# A nanobody against a bacterial DUF1257 protein

A phenylalanine on a short stretch of helix, with loops on either side, was the landmark of the site we will look at. It belonged to our target, a bacterial DUF1257 domain-containing protein, and the binder was a nanobody. Every structure and every effect on binding here was computed, and none was measured.

The target's sequence was: MSHISRLKTRFVEKRYLLEALRDLGYEPEEGDLEIHSVRGKRTAVEIRIQPPLSYPIGFRKVKGAYEIVADWFGVMGVRPREFKQQLAQRYAYHAARDQLEAQGFTLVEETNEAGQIHLLLRRIG

The starting nanobody was: QLQLVESGGGLVQAGGSMRLSCAASRNITDLDMGWHRQAPGKQRELVAKIWEDDPDYADSVKGRFTISRDNTKNTVYLQMNSLKVEDTAVYYCAAADNRVMAAYWGQGTQVTVSS

Backbone model:
């Protein structure tokens, strides 16, 4: 049965979530938004993306972490578990980079080898 | 730069069967493929979709329609059984390629179910 469902995540920081979405090729919208199901039911979200030929995917913060909200029957080209996994990888990258830069490191080089992201960093000061 | 061409539509009596085909101009292995339909005066609706060999269906067609794909022929099929008058619509083949944020539609094929 088509309906809006939610997928829990550990994404706390909006900025890292937005950058992760952009890394995956989406143009996320922010605001007091909503998504709808194939059957027309609507729910509020804070962030929304629109995959091609697809019903929207939204994000809403619940108890301090974002949930992924969508009618997955209506979503084309996006697999929920793979999507969450890819998103978590990019989210973790941005969070880690930001923390290291706050400690005085600067990114010199980034490479991706067999799904592992390798960062070359240099301490300044 | 992906062309989709539907075929197989026409007139059929209620209770009958019909098979739609969608020929793609290139390899579809990595694409989400689907069938949508639009009845007169209604919005276009997703009927069935398939990723690899994992199909999914709208509730209104479950048990009656079967989507399948043959990647060696770059073709997607919709087998429609136990057809009802309410299945009358233009049926569209569709493909989504999330790697390049692209969507593609065919021209549509009319299916008319008479009572």
């Amino acid at each position: 049965m088509s309906h809006i469902s939610r997928l829990k995540t550990r994404f706390v920081e909006k900025r890292y979530l937005l950058e992760a979405l952009r890394d995956l090729g989406y143009e996320p919208e922010e605001g007091d938004l909503e998504i709808h199901s194939v059957r027309g039911k609507r729910t509020a979200v804070e962030i929304r993306i629109q995959p091609p030929l697809s019903y929207p995917i939204g994000f809403r913060k619940v108890k301090g972490a974002y949930e992924i909200v969508a009618d997955w029957f209506g979503v084309m080209g996006v697999r929920p578990r793979e999507f969450k996994q890819q998103l978590a990888q990019r989210y973790a990258y941005h969070a880690a980079r930001d923390q290291l830069e706050a400690q005085g490191f600067t990114l010199v080089e980034e490479t991706n080898e067999a799904g592992q992201i390798h960062l070359l960093l240099r301490r300044i000061g | 730069q992906l062309q989709l061409v539907e075929s197989g539509g026409g007139l059929v009596q209620a209770g009958g069967s019909m098979r739609l085909s969608c020929a793609a101009s290139r390899n579809i292995t990595d694409l989400d493929m689907g069938w949508h339909r639009q009845a007169p005066g209604k919005q276009r609706e997703l009927v069935a979709k398939i990723w690899e060999d994992d199909p999914d269906y709208a509730d209104s067609v479950k048990g009656r329609f079967t989507i399948s794909r043959d990647n060696t022929k770059n073709t997607v099929y919709l087998q429609m059984n136990s057809l009802k008058v309410e299945d009358t619509a233009v049926y569209y083949c569709a493909a989504a390629d999330n790697r390049v944020m692209a969507a593609y539609w065919g021209q549509g094929t009319q299916v008319t179910v008479s009572s």

I number each chain sequentially, without an antibody scheme. That landmark was target Phe73, and the binder's Leu46, Lys49, Asp56 and Ala58 gathered around it. Binder Asp32, Trp51 and Asn98 met the target loop from Val75 to Arg79, while the far end of CDR3 covered target Pro52 and Leu53. Each candidate was made by mutating the best nanobody so far, which I call the template.

## CDR2 and the surface from target Phe73 to Arg79

With Met33Val/Trp51Tyr in place, the target was predicted to be engaged better than by the starting design. In CDR1, valine only grazed target Met76, as methionine had. In CDR2, tyrosine lay against target Arg79, as tryptophan had. Those contacts did not explain the gain, but both mutations went into the template.

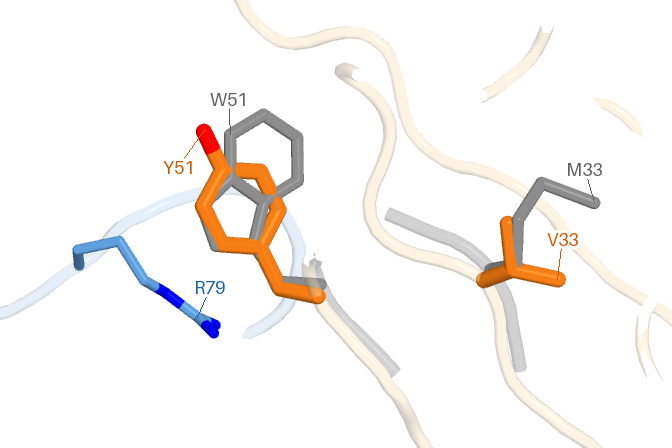
Met33Val/Trp51Tyr is shown with target Arg79, with old side chains in gray, new ones in orange and target residues in blue. Each close-up shows one of several predicted models, with close polar atoms joined by dashes; the text follows the consensus of the predictions, so the two can differ.

The modelled interface for Asp56Gly/Ala102Lys was about as good as the template's. Glycine gave up most of the aspartate's contact with target Phe73, and lysine, like alanine, hardly reached target Pro52. Neither side chain seemed to matter much, and the template stayed as it was.

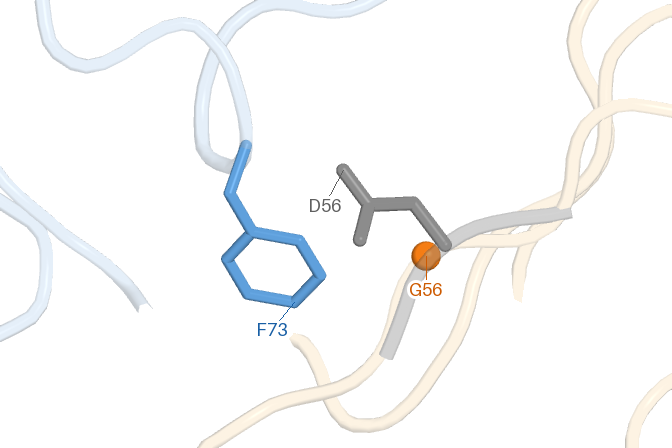
Asp56Gly is shown beside target Phe73.

Upon Lys49Asn/Tyr57Phe, the complex was predicted to form far less readily, and no reliable pose emerged. Binder Lys49 had rested on target Phe73 and Met76 while hydrogen bonding to the backbone of Trp72, Phe73 and Val75. A lysine suits the end of a helix, where carbonyl oxygens lack partners, and asparagine is shorter and uncharged. Binder Tyr57 had only brushed Phe73, so I suspect the lost lysine, though the pair was not separated.

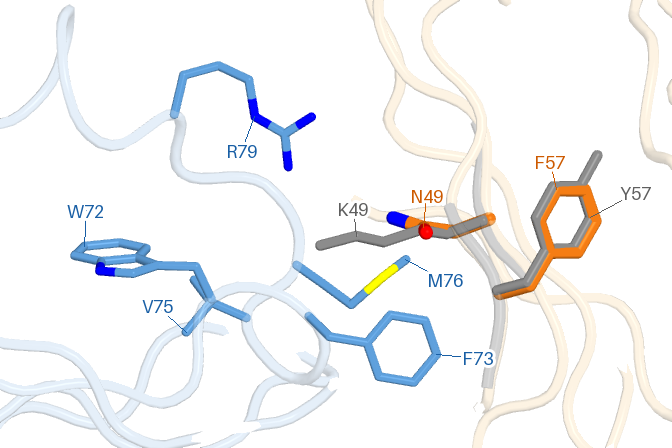
Lys49Asn/Tyr57Phe is laid onto the template's pose, with target Trp72, Phe73, Val75, Met76 and Arg79.

The computed effect of Tyr51Trp on binding was positive. Tyrosine had packed only on target Arg79, whereas the restored tryptophan spread across Gly77, Val78 and Arg79, and binder Glu52 gained a salt bridge to that arginine. The broader ring probably covered the loop better. This became the template, and since it differed from the start only by Met33Val, the valine had evidently helped, perhaps indirectly.

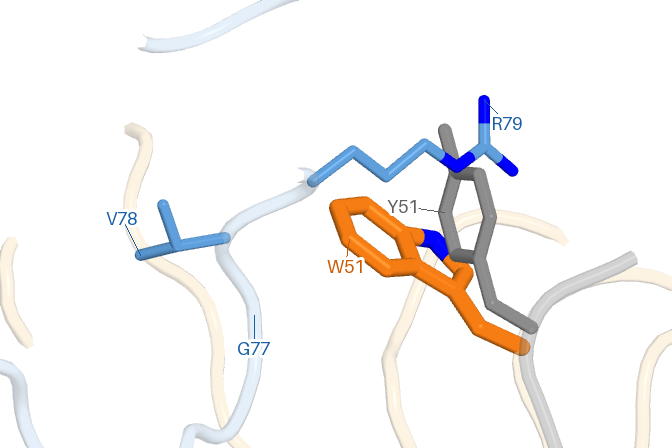
Tyr51Trp is shown against target Gly77, Val78 and Arg79.

## Around target Gly77, Phe73 and Tyr26

With Asp32Lys/Ala102Val in place, predicted engagement was far worse than the template's, and the binder could not be placed with confidence. Its Asp32 had sat against target Met76 and Gly77, hydrogen bonding to the glycine's backbone, while its Ala102 had scarcely met target Pro52. A long, positive side chain may have fitted badly so near target Arg79, although the valine could have contributed.

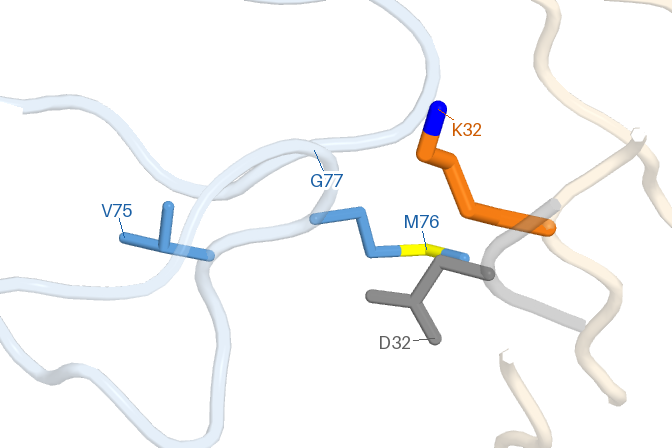
Asp32Lys is shown with target Val75, Met76 and Gly77.

The interface for Asp56Gly alone was computed to be roughly equal to the template's. Once again, packing on target Phe73 dwindled to a slight touch, so the aspartate apparently contributed little despite its place beside the ring. The mutation was not carried forward.

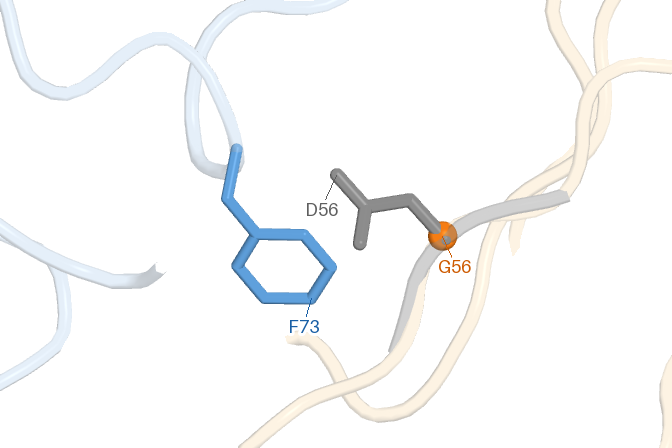
Asp56Gly is shown next to target Phe73.

Upon Met101Tyr, the complex was expected to form less readily. This CDR3 methionine had lain across target Gly25, Tyr26 and Pro52. Tyrosine kept the latter two and added a hydrogen bond to the backbone of target Gln50, but lost Gly25. A flexible chain may have followed this surface better than a rigid ring, and the new bond did not rescue the candidate.

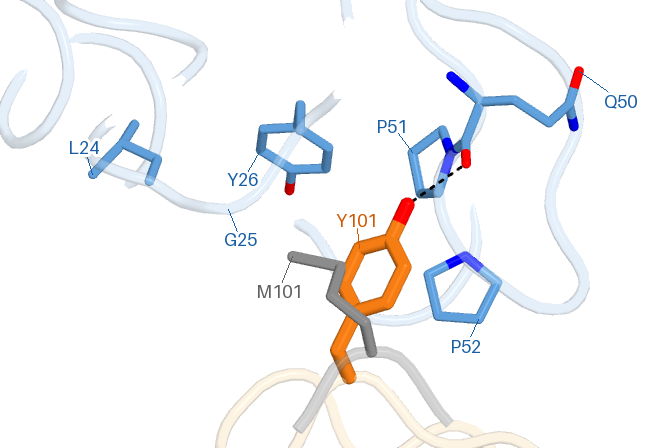
Met101Tyr is shown among target Gly25, Tyr26, Gln50 and Pro52.

The predicted effect of Asp56Trp/Met101His on binding was strongly negative, and it left no trustworthy pose to inspect. Tryptophan might have crowded target Phe73, where the aspartate had packed. Histidine might equally have been a poor substitute for methionine against target Gly25, Tyr26 and Pro52. This candidate could not distinguish the two.

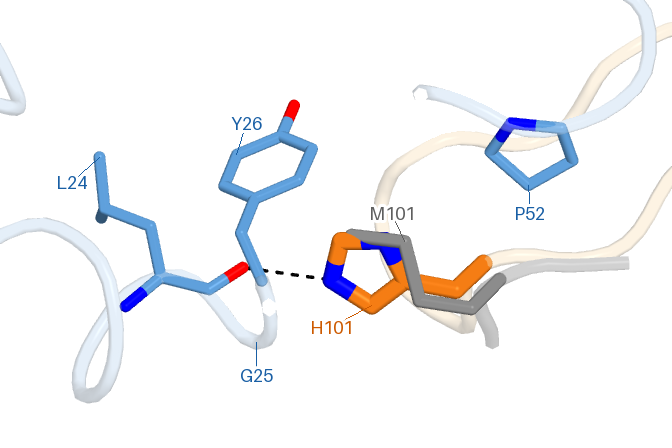
Met101His is shown with target Leu24, Gly25, Tyr26 and Pro52.

With Asp32Trp/Ala58Ile in place, the target was engaged far worse in the model than by the template. Tryptophan touched target Met76, Gly77 and Arg79 but lacked the aspartate's hydrogen bond to Gly77, and isoleucine stayed on target Phe73, where alanine had been. Binder Ala96 picked up target Pro52, but both it and binder Leu46 lost target Met76, and binder Trp51 lost target Val78. Bulk at either position may have pushed the neighbors out of place.

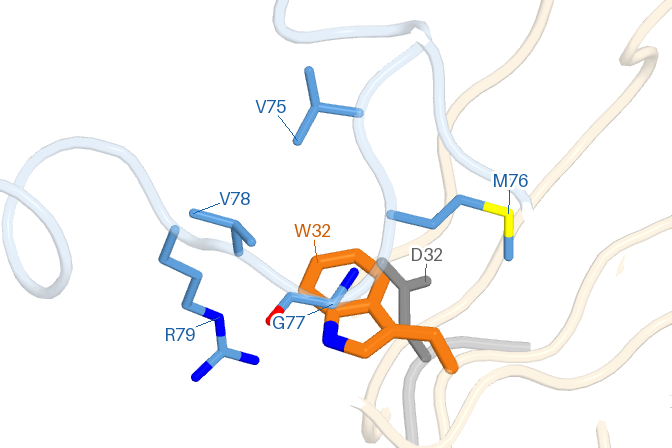
Asp32Trp is shown along the target loop from Val75 to Arg79.

## CDR3 between target Pro52, Leu53 and Met76

The predicted interface for Ala96Phe/Ala102Met was far worse than the template's, with no dependable pose. Binder Ala96 had tucked its methyl group against target Leu53 and Met76, whereas Ala102 had only skimmed target Pro52. My inference is that the phenyl ring had no room, though the methionine was not tested alone.

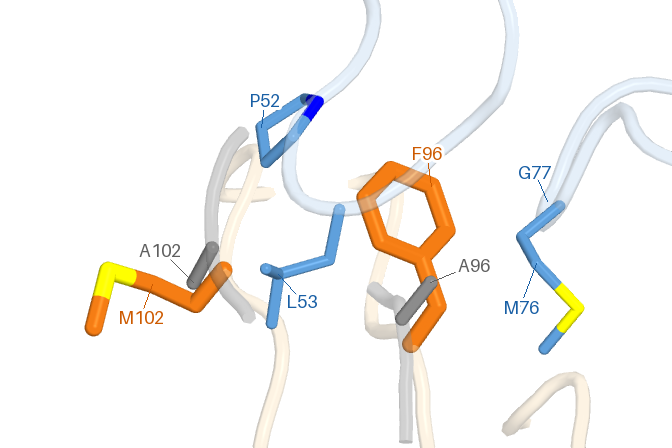
Ala96Phe/Ala102Met is shown with target Pro52, Leu53, Met76 and Gly77.

Upon Ala103Phe, the complex was computed to form much less readily. The ring kept alanine's contact with target Leu53 and reached Met76, and binder Asp56 gained a hydrogen bond to the backbone of target Met1. But binder Trp51 came off target Gly77 and Val78, and binder Glu52 lost its salt bridge to target Arg79. Extra packing in CDR3 seemed to have come at CDR2's expense.

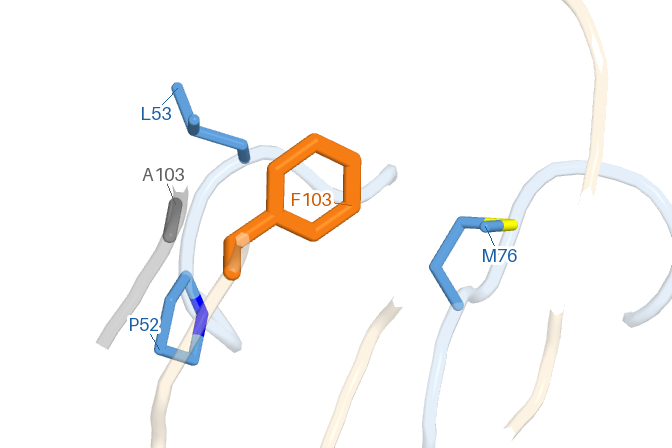
Ala103Phe is shown against target Pro52, Leu53 and Met76.

The effect of Ala96Trp/Asn98Tyr on predicted binding was sharply negative. Position 96 exchanged target Leu53 for Gly77 while keeping Met76. Position 98 moved its packing and hydrogen bonding from target Gly77 to Arg79. Binder Asp32 likewise left Met76 and Gly77 for a salt bridge with that arginine, and binder Ala94 lost Leu53. New bonds to a flexible arginine apparently could not replace a close fit to the loops.

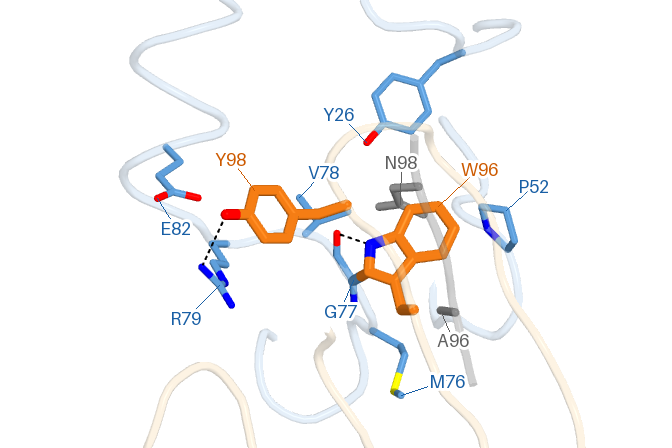
Ala96Trp/Asn98Tyr is shown with target residues including Pro52, Met76, Gly77 and Arg79.

With Ala102Lys/Ala103Glu in place, the target was expected to be engaged about as well as by the template. Position 102 still made only glancing contact with target Pro52. Where Ala103 had simply touched target Leu53, glutamate packed on both Pro52 and Leu53 and hydrogen bonded to the leucine's backbone. The added contacts brought no clear gain, and the template was unchanged.

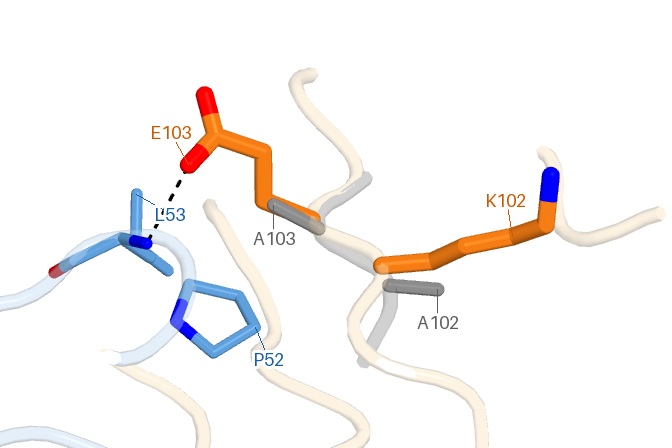
Ala102Lys/Ala103Glu is shown beside target Pro52 and Leu53.

The modelled interface for Ala96Met was far poorer than the template's. Methionine lay on target Pro52 and Gly77 instead of Leu53 and Met76, and binder Trp51 lost target Gly77 and Val78. Here position 96 changed alone, and the result suggested that even a flexible side chain could be too large for it.

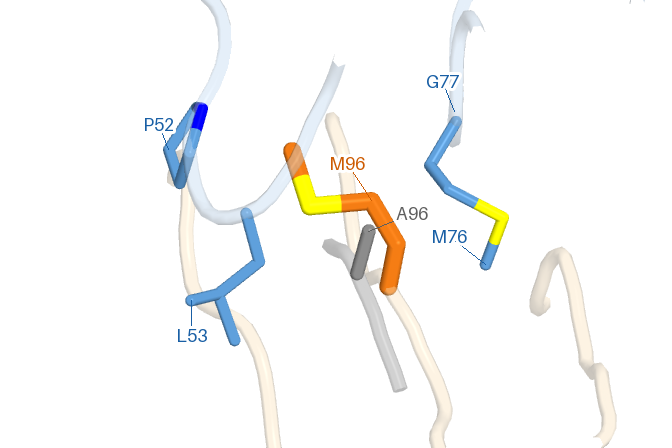
Ala96Met is shown among target Pro52, Leu53, Met76 and Gly77.

## The target's exposed backbone and neighboring side chains

Upon Asp32Ala/Ala103Glu, the complex was predicted to form more readily. Alanine at 32 kept target Met76 but gave up the packing and hydrogen bond with Gly77. Glutamate at 103 kept target Leu53 and again bonded to its backbone. Nearby, binder Ala96 traded target Met76 for Pro52, and binder Asn98 stopped packing on Gly77. Removing a partly buried charge may have helped, but alanine was never tried without the glutamate, so the credit belonged to the pair. Both entered the template.

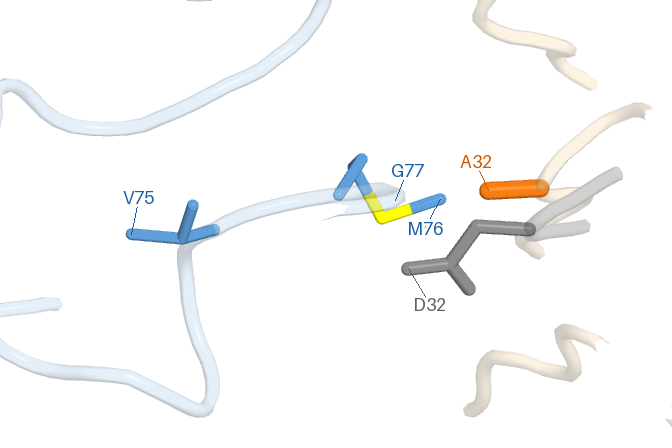
Asp32Ala is shown with target Val75, Met76 and Gly77.

The computed effect of Trp51Glu/Glu103Met on binding was heavily negative. Position 51 kept its backbone hydrogen bond to target Arg79 and gained a bond to Gly77, but the ring's packing from Gly77 to Arg79 vanished, as did binder Glu52's salt bridge. Methionine covered target Pro52 and Leu53 without the glutamate's hydrogen bond. Either exchange could have been costly, since one spot seemed to prefer an aromatic surface and the other had lost a polar partner.

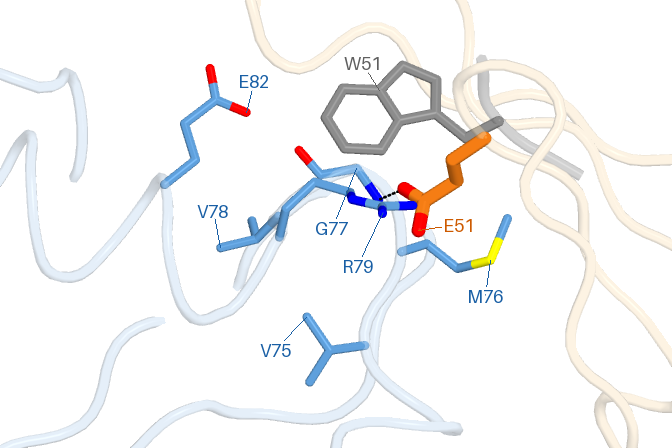
Trp51Glu is shown with target Val75 through Arg79 and Glu82.

With Lys49Ile/Ala95Ser in place, predicted engagement fell far below the template's, and no convincing pose was found. Binder Ala95 had hardly contacted target Leu53. Isoleucine offered a hydrophobic surface, but its side chain could not reproduce lysine's hydrogen bonds to target Trp72, Phe73 and Val75. That again pointed to the lysine, without isolating it.

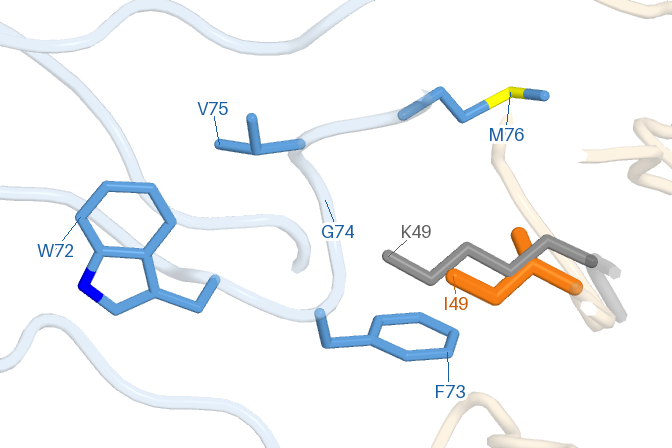
Lys49Ile is shown against target Trp72 through Met76.

The interface for Ala96Leu was predicted to be much worse than the template's. Alanine had been resting on target Pro52 and Leu53, whereas leucine met Pro52 and Met76, and the binder shifted. Its Asn98 lost a hydrogen bond to the Met76 backbone, and its Met101 slipped off target Gly25. The larger side chain probably acted as a wedge.

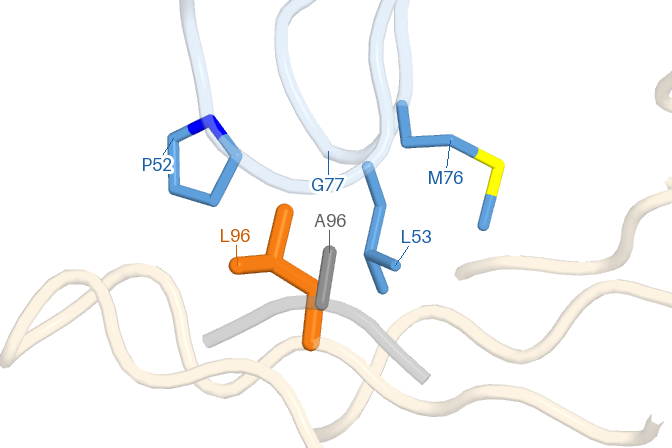
Ala96Leu is shown with target Pro52, Leu53, Met76 and Gly77.

## The interface as a whole

The best design carried Asp32Ala/Met33Val/Ala103Glu. It was predicted to bind far better than the starting nanobody, and its interface was modelled with confidence.

Its sequence was: QLQLVESGGGLVQAGGSMRLSCAASRNITDLAVGWHRQAPGKQRELVAKIWEDDPDYADSVKGRFTISRDNTKNTVYLQMNSLKVEDTAVYYCAAADNRVMAEYWGQGTQVTVSS

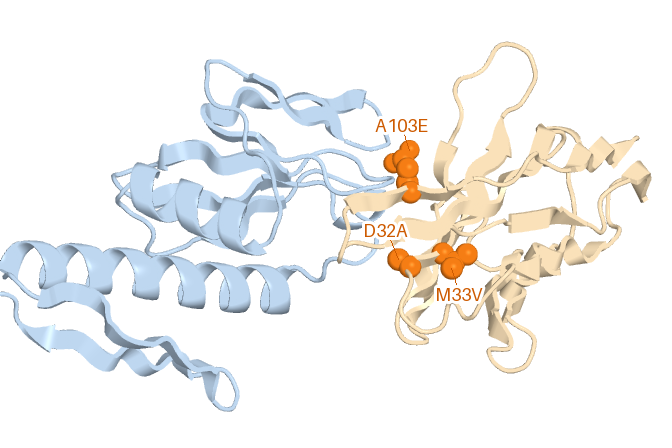
The final complex is shown with the target in pale blue, the binder in pale orange and the side chains of Asp32Ala/Met33Val/Ala103Glu as orange spheres.

So what did this target want from a binder? The predictions favored lysine at 49, bonding to the backbone around target Phe73, although it was only ever replaced alongside another mutation. They favored tryptophan at 51 across target Gly77 to Arg79, where binder Glu52 and Asp54 formed salt bridges with the arginine. In CDR3, they preferred methionine to tyrosine at 101, and the best design kept Asn98 bonded to the backbone of target Met76 and Gly77. They also favored valine at 33, and a small, neutral residue at 32 paired with glutamate at 103 for the backbone of target Leu53.

Glycine at 56 and lysine at 102 made little predicted difference. The main thing to avoid was added bulk where the surfaces already lay close: phenylalanine at 103, probably large residues at 32, and above all any enlargement of Ala96. Larger side chains often found new contacts of their own, but in these models they did so while contacts elsewhere were lost.